# Designing a nanobody against an EthD domain-containing protein

A phenylalanine on a helix marks the site studied here, on an EthD domain-containing protein from Eurotiomycetes. The binder is a 125-residue nanobody. Every structure, and every gain, loss or lack of change in binding, is a computed estimate rather than a measurement.

Target sequence: MVYRAVVMYPNEPDTTFDEAYYKEHHMALVEQIWGKYGIKGWSIQKYTNAMDGSPSKYLIACTLEWESAESLQNAVKDPETPKIFEDIPKFTNKQPITLAGDSI

Starting nanobody: QVQLVESGGGLVQAGGSLRLSCAASGSIYNILAMGWYRQAPGKQRELVAAIYWIGLPKYADSVKGRFTISRGNAKNTVYLQMNSLSVEDTAVYYCAARAFGKKGKIGKPEGWSYWGQGTQVTVSS

Structure prediction before any mutation:
């Protein structure tokens, strides 16, 4: 049973996103701080267009897989978790949308 | 832009409690965190507590265990529950909001985008 969080970054005309920093530095920070809380894996997807050919509403999505909802809740409560949130402006100018839910 | 309005300040005896409220209005999109600063006479403005957009709080060491920051159900109001107050907590308390992408650090006043007018909290012996 896997609990998934999805972090989606808006694709707007003025969006900036440093993919190399995100993959190399930000995700390393995530692993450093949250890795001990039962993170099972993560993947990053880039979107440029919707299937109808129009620009995608979201540029980047990261899916994080957790052992349970409690694993995610414990990770978020870590005293070092603010470092993860404060790192986001270093790679993008857009606040992400964050969702979490069960497999069905 | 964003307007912040504090309420709930006042005079309280040592050991007592107060609850501060901050209502945000205007263009509240892309707010990374909201929080409270305080400034005692002759001192620098200091961070008391902050809460990130997903609900994660952060506290100064001097208030941990006594103060609780929280968000209202509508997410445009932030509360600071202050318990076990002492004379050392006497200050003007300022609500603040940190816009996403703002330069500077969350622990420094320069890292905050919008400020309220302040509300006085006075703790008497």
């Amino acid at each position: 049973m896997v609990y998934r969080a999805v972090v989606m970054y808006p694709n707007e005309p003025d969006t900036t996103f440093d993919e190399a920093y995100y993959k190399e530095h930000h995700m390393a920070l995530v692993e450093q701080i949250w890795g001990k809380y039962g993170i099972k894996g993560w993947s990053i997807q880039k979107y440029t267009n919707a299937m109808d050919g129009s620009p995608s509403k979201y540029l980047i999505a990261c899916t994080l897989e957790w052992e349970s909802a409690e694993s995610l809740q414990n990770a978020v409560k870590d005293p070092e978790t603010p470092k993860i949130f404060e790192d986001i402006p270093k790679f993008t100018n857009k606040q992400p949308i964050t969702l979490a839910g069960d497999s069905i | 832009q964003v307007q912040l309005v504090e309420s709930g300040g006042g005079l309280v005896q040592a050991g007592g409690s107060l609850r501060l409220s901050c209502a945000a209005s205007g263009s509240i999109y892309n707010i990374l965190a909201m929080g409270w600063y305080r400034q005692a006479p002759g001192k620098q403005r200091e961070l008391v507590a902050a809460i990130y957009w997903i609900g994660l709080p952060k506290y100064a060491d001097s208030v941990k265990g006594r103060f609780t920051i929280s968000r209202g159900n509508a997410k445009n109001t932030v509360y600071l529950q202050m318990n076990s107050l002492s004379v050392e907590d006497t200050a003007v308390y300022y609500c603040a909001a940190r816009a996403f992408g703002k330069k500077g650090k969350i622990g420094k006043p320069e890292g905050w985008s919008y400020w309220g007018q302040g509300t006085q909290v006075t703790v008497s012996s």

Residues are numbered sequentially along each chain, not by an antibody scheme. The target's phenylalanine, F85, has P82, E86, I88 and P89 as helical neighbours, followed by a loop from N93 to P96. At the start, the binder's CDR2 residues Y52, W53, I54 and L56 gather around F85. In CDR3, F100 lies against target I88 and the loop, while R98 and I106 meet target E86. Each mutant is made from, and compared with, the working design, meaning the best so far.

Mutant 1. The L56I, K103P, G107S variant is predicted to bind the target better. In CDR2, residue 56 keeps target F85 but trades T81 and P82 for the hydrophobic V76. In CDR3, P103 rests on target P89, where lysine had no lasting contact, while residue 107 remains without a partner. Binder N30 gains a hydrogen bond to the target's N93 backbone, and binder K58 takes over from R98 in the salt bridge to target E86. The new nonpolar contacts may help, but no change can be credited alone. All three enter the working design.

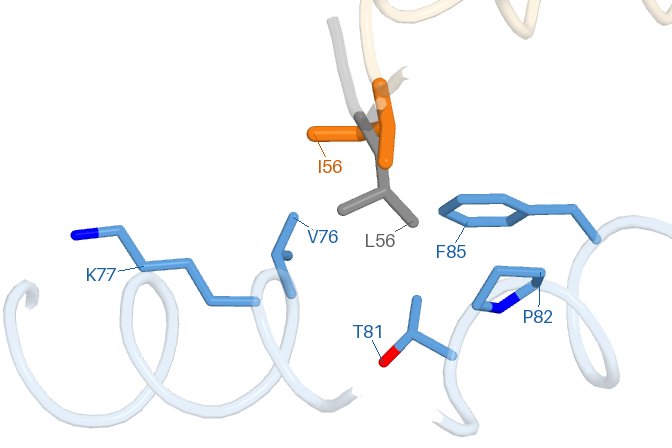
L56I beside target V76, T81, P82 and F85, with the old side chain gray, the new one orange and target residues blue. These views use one predicted model apiece and draw its polar contacts as dashes; some don't hold up in repeat predictions, and the text doesn't count them.

Mutant 2. Following I56Y, predicted binding is reduced. Tyrosine keeps the isoleucine's contacts with target V76 and F85, adds T81 and P82, and hydrogen bonds to the D78 backbone. Elsewhere, binder N30 loses its bonds to the target loop, binder I31 gains one, and the salt bridge returns from K58 to R98. The larger ring may suit this spot less well despite touching more of it. I56 stays.

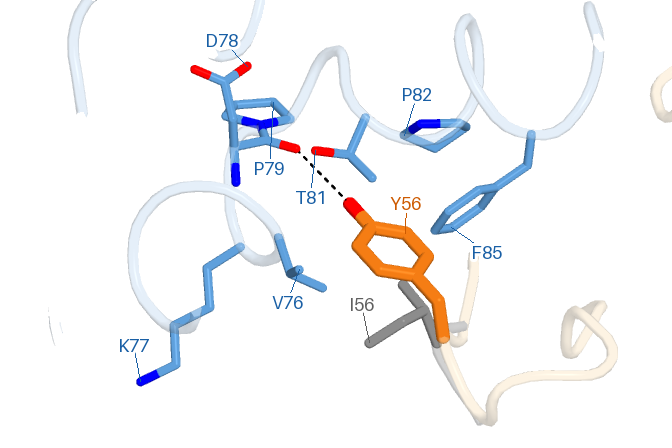
I56Y near target V76, D78, T81, P82 and F85.

Mutant 3. For N30V with K58R, the computed effect is a decrease in binding. In CDR1, valine cannot reproduce the asparagine's hydrogen bonds to the backbone of target N93 and Q95, and only grazes Q95. In CDR2, R58 lies against target P82, leaving the E86 salt bridge to binder R98. Either loss could contribute, and neither change is kept.

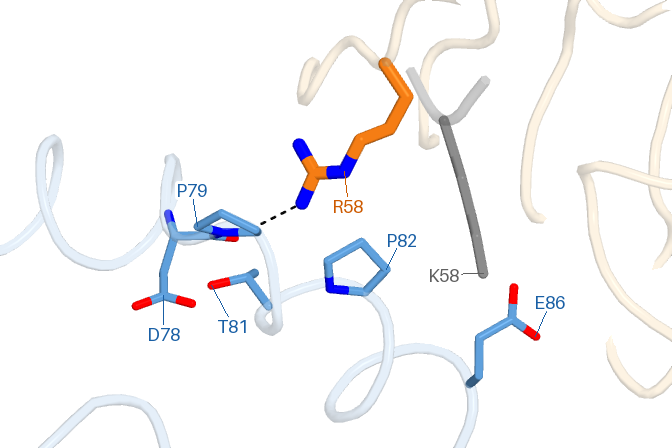
K58R near target P82 and E86.

Mutant 4. P103L is expected to weaken binding greatly. The binder's proline sits against target P89, whereas the leucine variant cannot be placed reliably on the target. Both side chains are nonpolar, so proline probably offers something more, such as its compact shape or its restraint of the CDR3 backbone. P103 stays.

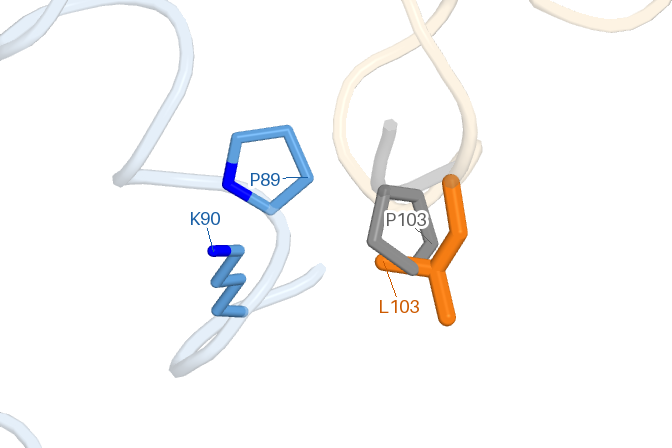
P103L beside target P89 and K90.

Mutant 5. The Y52F variant binds the target better in the model. This CDR2 ring still lies against target P82, F85 and E86, but loses the hydroxyl that bonded to E86. Meanwhile, the backbone of binder I106 gains a hydrogen bond to E86, and binder K58 and P103 add contacts with target P82 and K90, respectively. Removing the hydroxyl may let the surfaces settle together while the glutamate finds another partner. Y52F joins the working design.

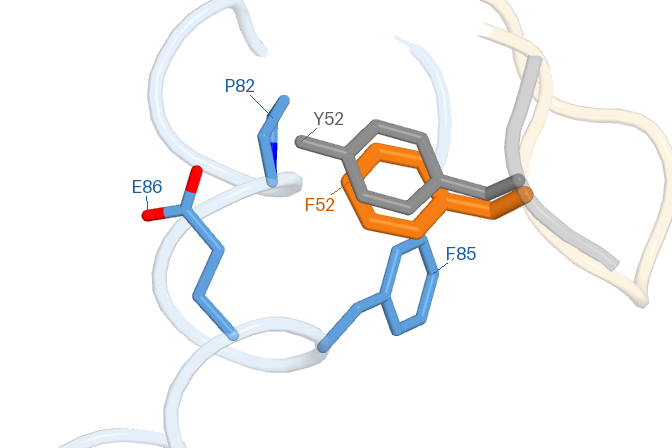
Y52F beside target P82, F85 and E86.

Mutant 6. Following L32V and F52L, predicted binding is sharply reduced. Beforehand, L32 in CDR1 only brushes target F85 and P89, while F52 covers P82, F85 and E86. The mutant yields no dependable complex. Losing the broad aromatic face is a plausible cause, although shortening residue 32 could also disturb the binder's loops. Both changes are discarded.

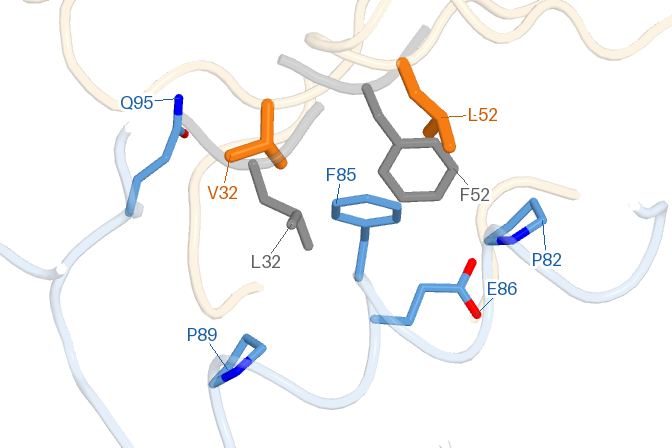
F52L and L32V near target P82, F85, E86 and P89.

Mutant 7. For F100P with I106W, the computed effect is a large decrease in binding. In the working design's CDR3, F100 spans target I88 and the N93 to P96 loop, and I106 holds target E86 through side chain and backbone. The mutant's placement is uncertain. Proline lacks the phenylalanine's reach, and tryptophan may crowd E86, but their effects cannot be separated. Neither is kept.

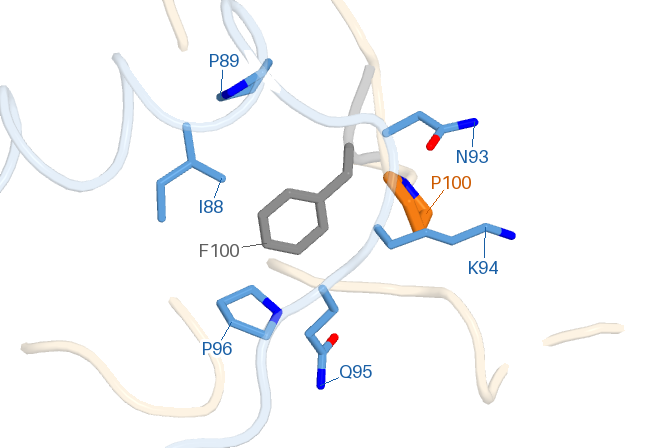
F100P, laid onto the earlier design's pose, near target I88, P89 and N93 to P96.

Mutant 8. I56Y, now in a design containing F52, is expected to weaken binding. This time tyrosine touches only target V76, giving up the isoleucine's contact with F85. Since it fares worse both with broader contacts, in mutant 2, and with narrower ones, the position probably prefers a smaller aliphatic side chain. I56 stays.

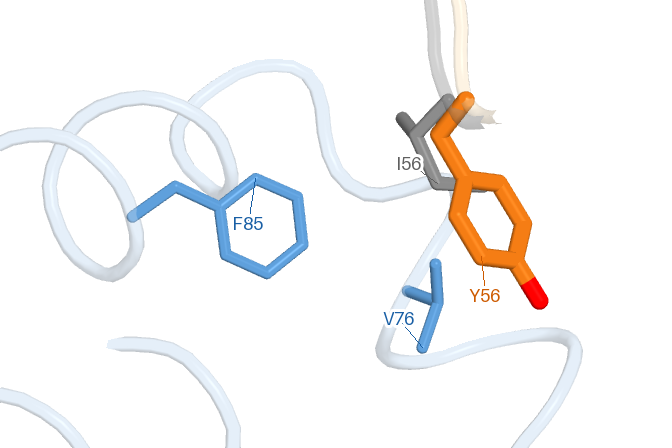
I56Y beside target V76 and F85.

Mutant 9. The I56L, G101P, K105S variant is predicted to bind far worse. Before the changes, I56 contacts target V76 and F85, while in CDR3, G101 skims target P89, T92 and N93, and K105 skims E86. No trustworthy arrangement emerges afterwards. The starting design accommodates L56, so suspicion falls more on proline, which forbids many backbone shapes open to glycine, though this mutant does not isolate it. The working design stands.

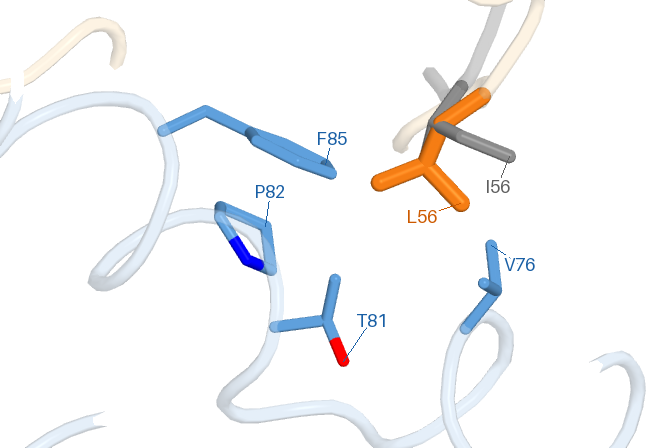
I56L near target V76, T81, P82 and F85.

Mutant 10. Following K105S alone, predicted binding is essentially unaltered. Serine, like lysine, makes only glancing contact with target E86, suggesting that the positive charge contributes little. Binder Y29 also loses its hydrogen bond to target E12 at no evident cost. K105S by itself therefore does not account for mutant 9. It is not carried forward.

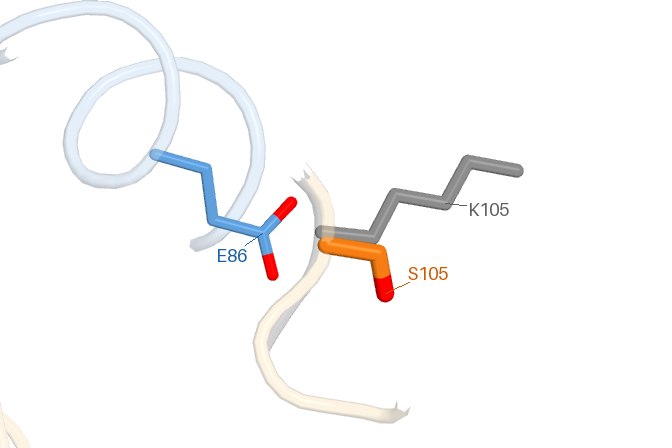
K105S near target E86.

Mutant 11. For Y29N, L32D and F100V together, the computed effect is a steep decrease in binding. The original Y29 hydrogen bonds to target E12, L32 borders target F85 and P89, and F100 covers I88 and the target loop. The new complex is too uncertain to read. Aspartate puts a charge near nonpolar groups, and valine offers much less surface than phenylalanine, so either could be costly. All three changes are dropped.

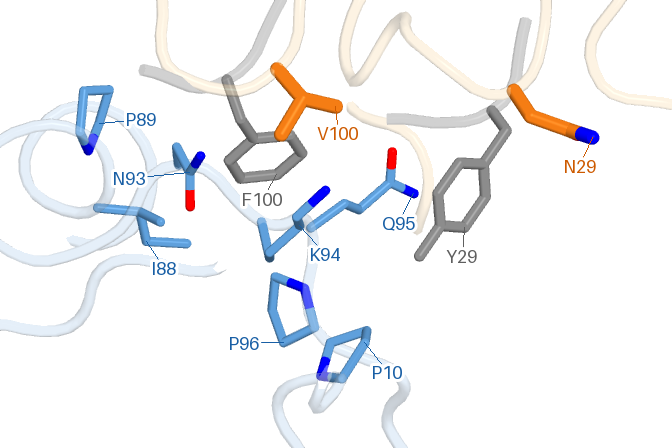
F100V and Y29N with target P10, I88, P89 and N93 to P96.

Mutant 12. N30E is expected to weaken binding severely. The binder's asparagine rests on target K94 and hydrogen bonds to the backbone of N93 and Q95; with glutamate, no convincing fit is found. An amide can donate hydrogen bonds to backbone carbonyls, whereas the longer, charged glutamate cannot, which may explain why even a nearby lysine does not compensate. N30 stays.

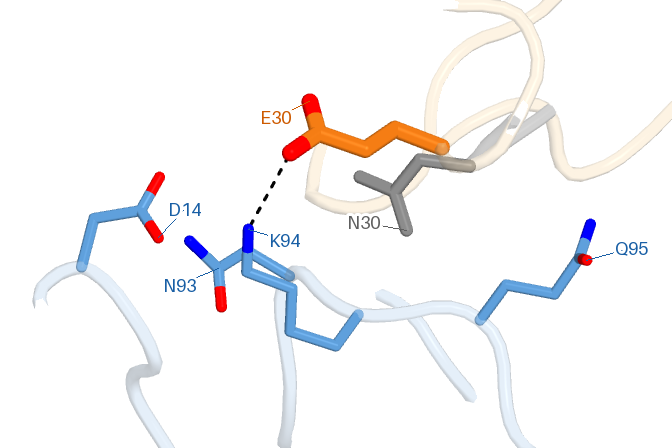
N30E near target D14, N93, K94 and Q95.

Mutant 13. The I56L, K58V, K105S variant is predicted to bind about as well. L56 keeps target F85 and shifts from V76 back to T81 and P82. V58 touches target P82 as lysine did, and S105 remains at the fringe of E86. Binder Y29 and N30 lose their bonds to target E12 and N93, respectively. Tolerance of I56L and K105S here further implicates G101P in mutant 9. The working design is retained.

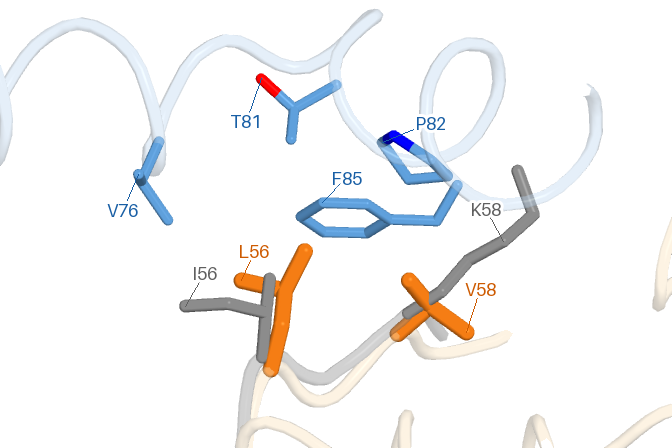
I56L and K58V near target V76, T81, P82 and F85.

Mutant 14. Following N30S and K105M, predicted binding is greatly reduced, and the mutant has no reliable position on the target. Serine is polar but may be too short to bridge the backbone of target N93 and Q95 as asparagine does. Binder K105 hardly meets E86 and tolerates serine, so N30S is the likelier cause, although methionine is untested alone. Neither change is kept.

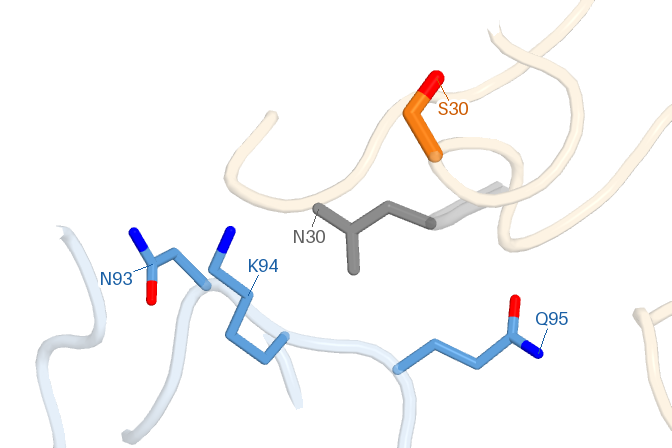
N30S, laid onto the earlier design's pose, beside target N93, K94 and Q95.

Mutant 15. For Y29S with I106V, the computed effect is an increase in binding. In CDR1, S29 gives up the tyrosine's hydrogen bond to target E12 and finds no steady replacement. In CDR3, V106 preserves both the packing and the backbone hydrogen bond with target E86. Both side chains are smaller, but the contacts do not explain the gain. Both changes enter the working design.

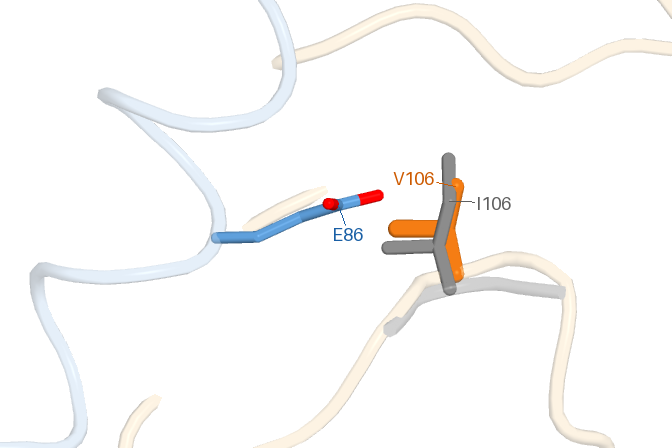
I106V beside target E86.

Mutant 16. Together, I54V, I56Y and K105S are expected to weaken binding greatly. In CDR2, V54 still touches target F85, while Y56 extends beyond V76 and F85 to K77, T81 and P82 and bonds to the D78 backbone. Binder K105 now lies against target E86, which serine scarcely reaches. Tyrosine's earlier results make it a suspect, and the shortened side chains may add to the loss. None is adopted.

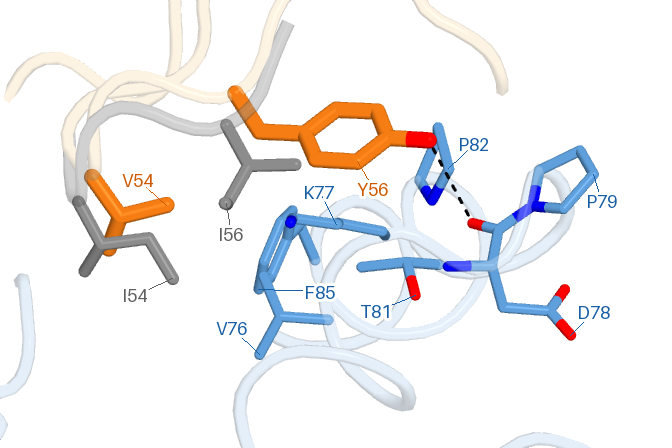
I56Y and I54V near target V76, K77, D78, T81, P82 and F85.

The best design is mutant 15, which carries Y29S, Y52F, L56I, K103P, I106V and G107S. It is predicted to bind far better than the starting nanobody, and its interface is modelled with confidence.

Final sequence: QVQLVESGGGLVQAGGSLRLSCAASGSISNILAMGWYRQAPGKQRELVAAIFWIGIPKYADSVKGRFTISRGNAKNTVYLQMNSLSVEDTAVYYCAARAFGKPGKVSKPEGWSYWGQGTQVTVSS

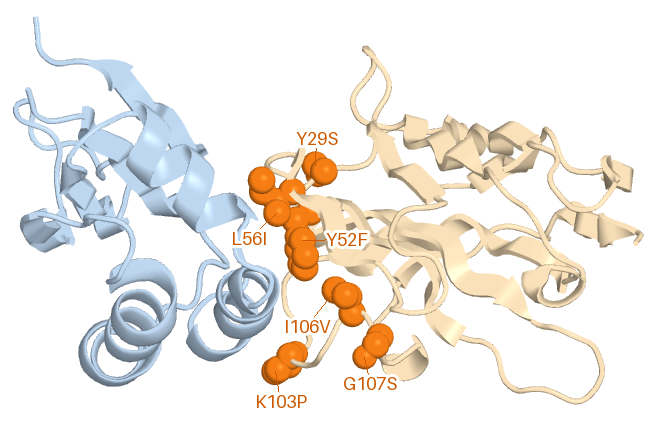
The final complex, with the target pale blue, the binder pale orange and side chains that differ from the start as orange spheres.

Against this target, the predictions favor a nonpolar cluster around F85, built from binder F52, W53, I54 and I56. Position 52 does better with phenylalanine than tyrosine, and position 56 with an aliphatic side chain. Along the target's N93 to P96 loop, they favor binder N30 for backbone hydrogen bonds and the aromatic faces of W53 and F100 for packing. In CDR3, P103 suits target P89 and K90, while a compact V106 meets E86 through side chain and backbone. Binder positions 29, 58 and 105 appear more forgiving.

The clearest changes to avoid in the binder are tyrosine at 56, glutamate at 30 and leucine at 103. Combined mutants also caution against other replacements of N30, loss of the rings at 52 or 100, a charge at 32, proline at 101 and bulk at 106. Extra contacts alone are no assurance of better predicted binding.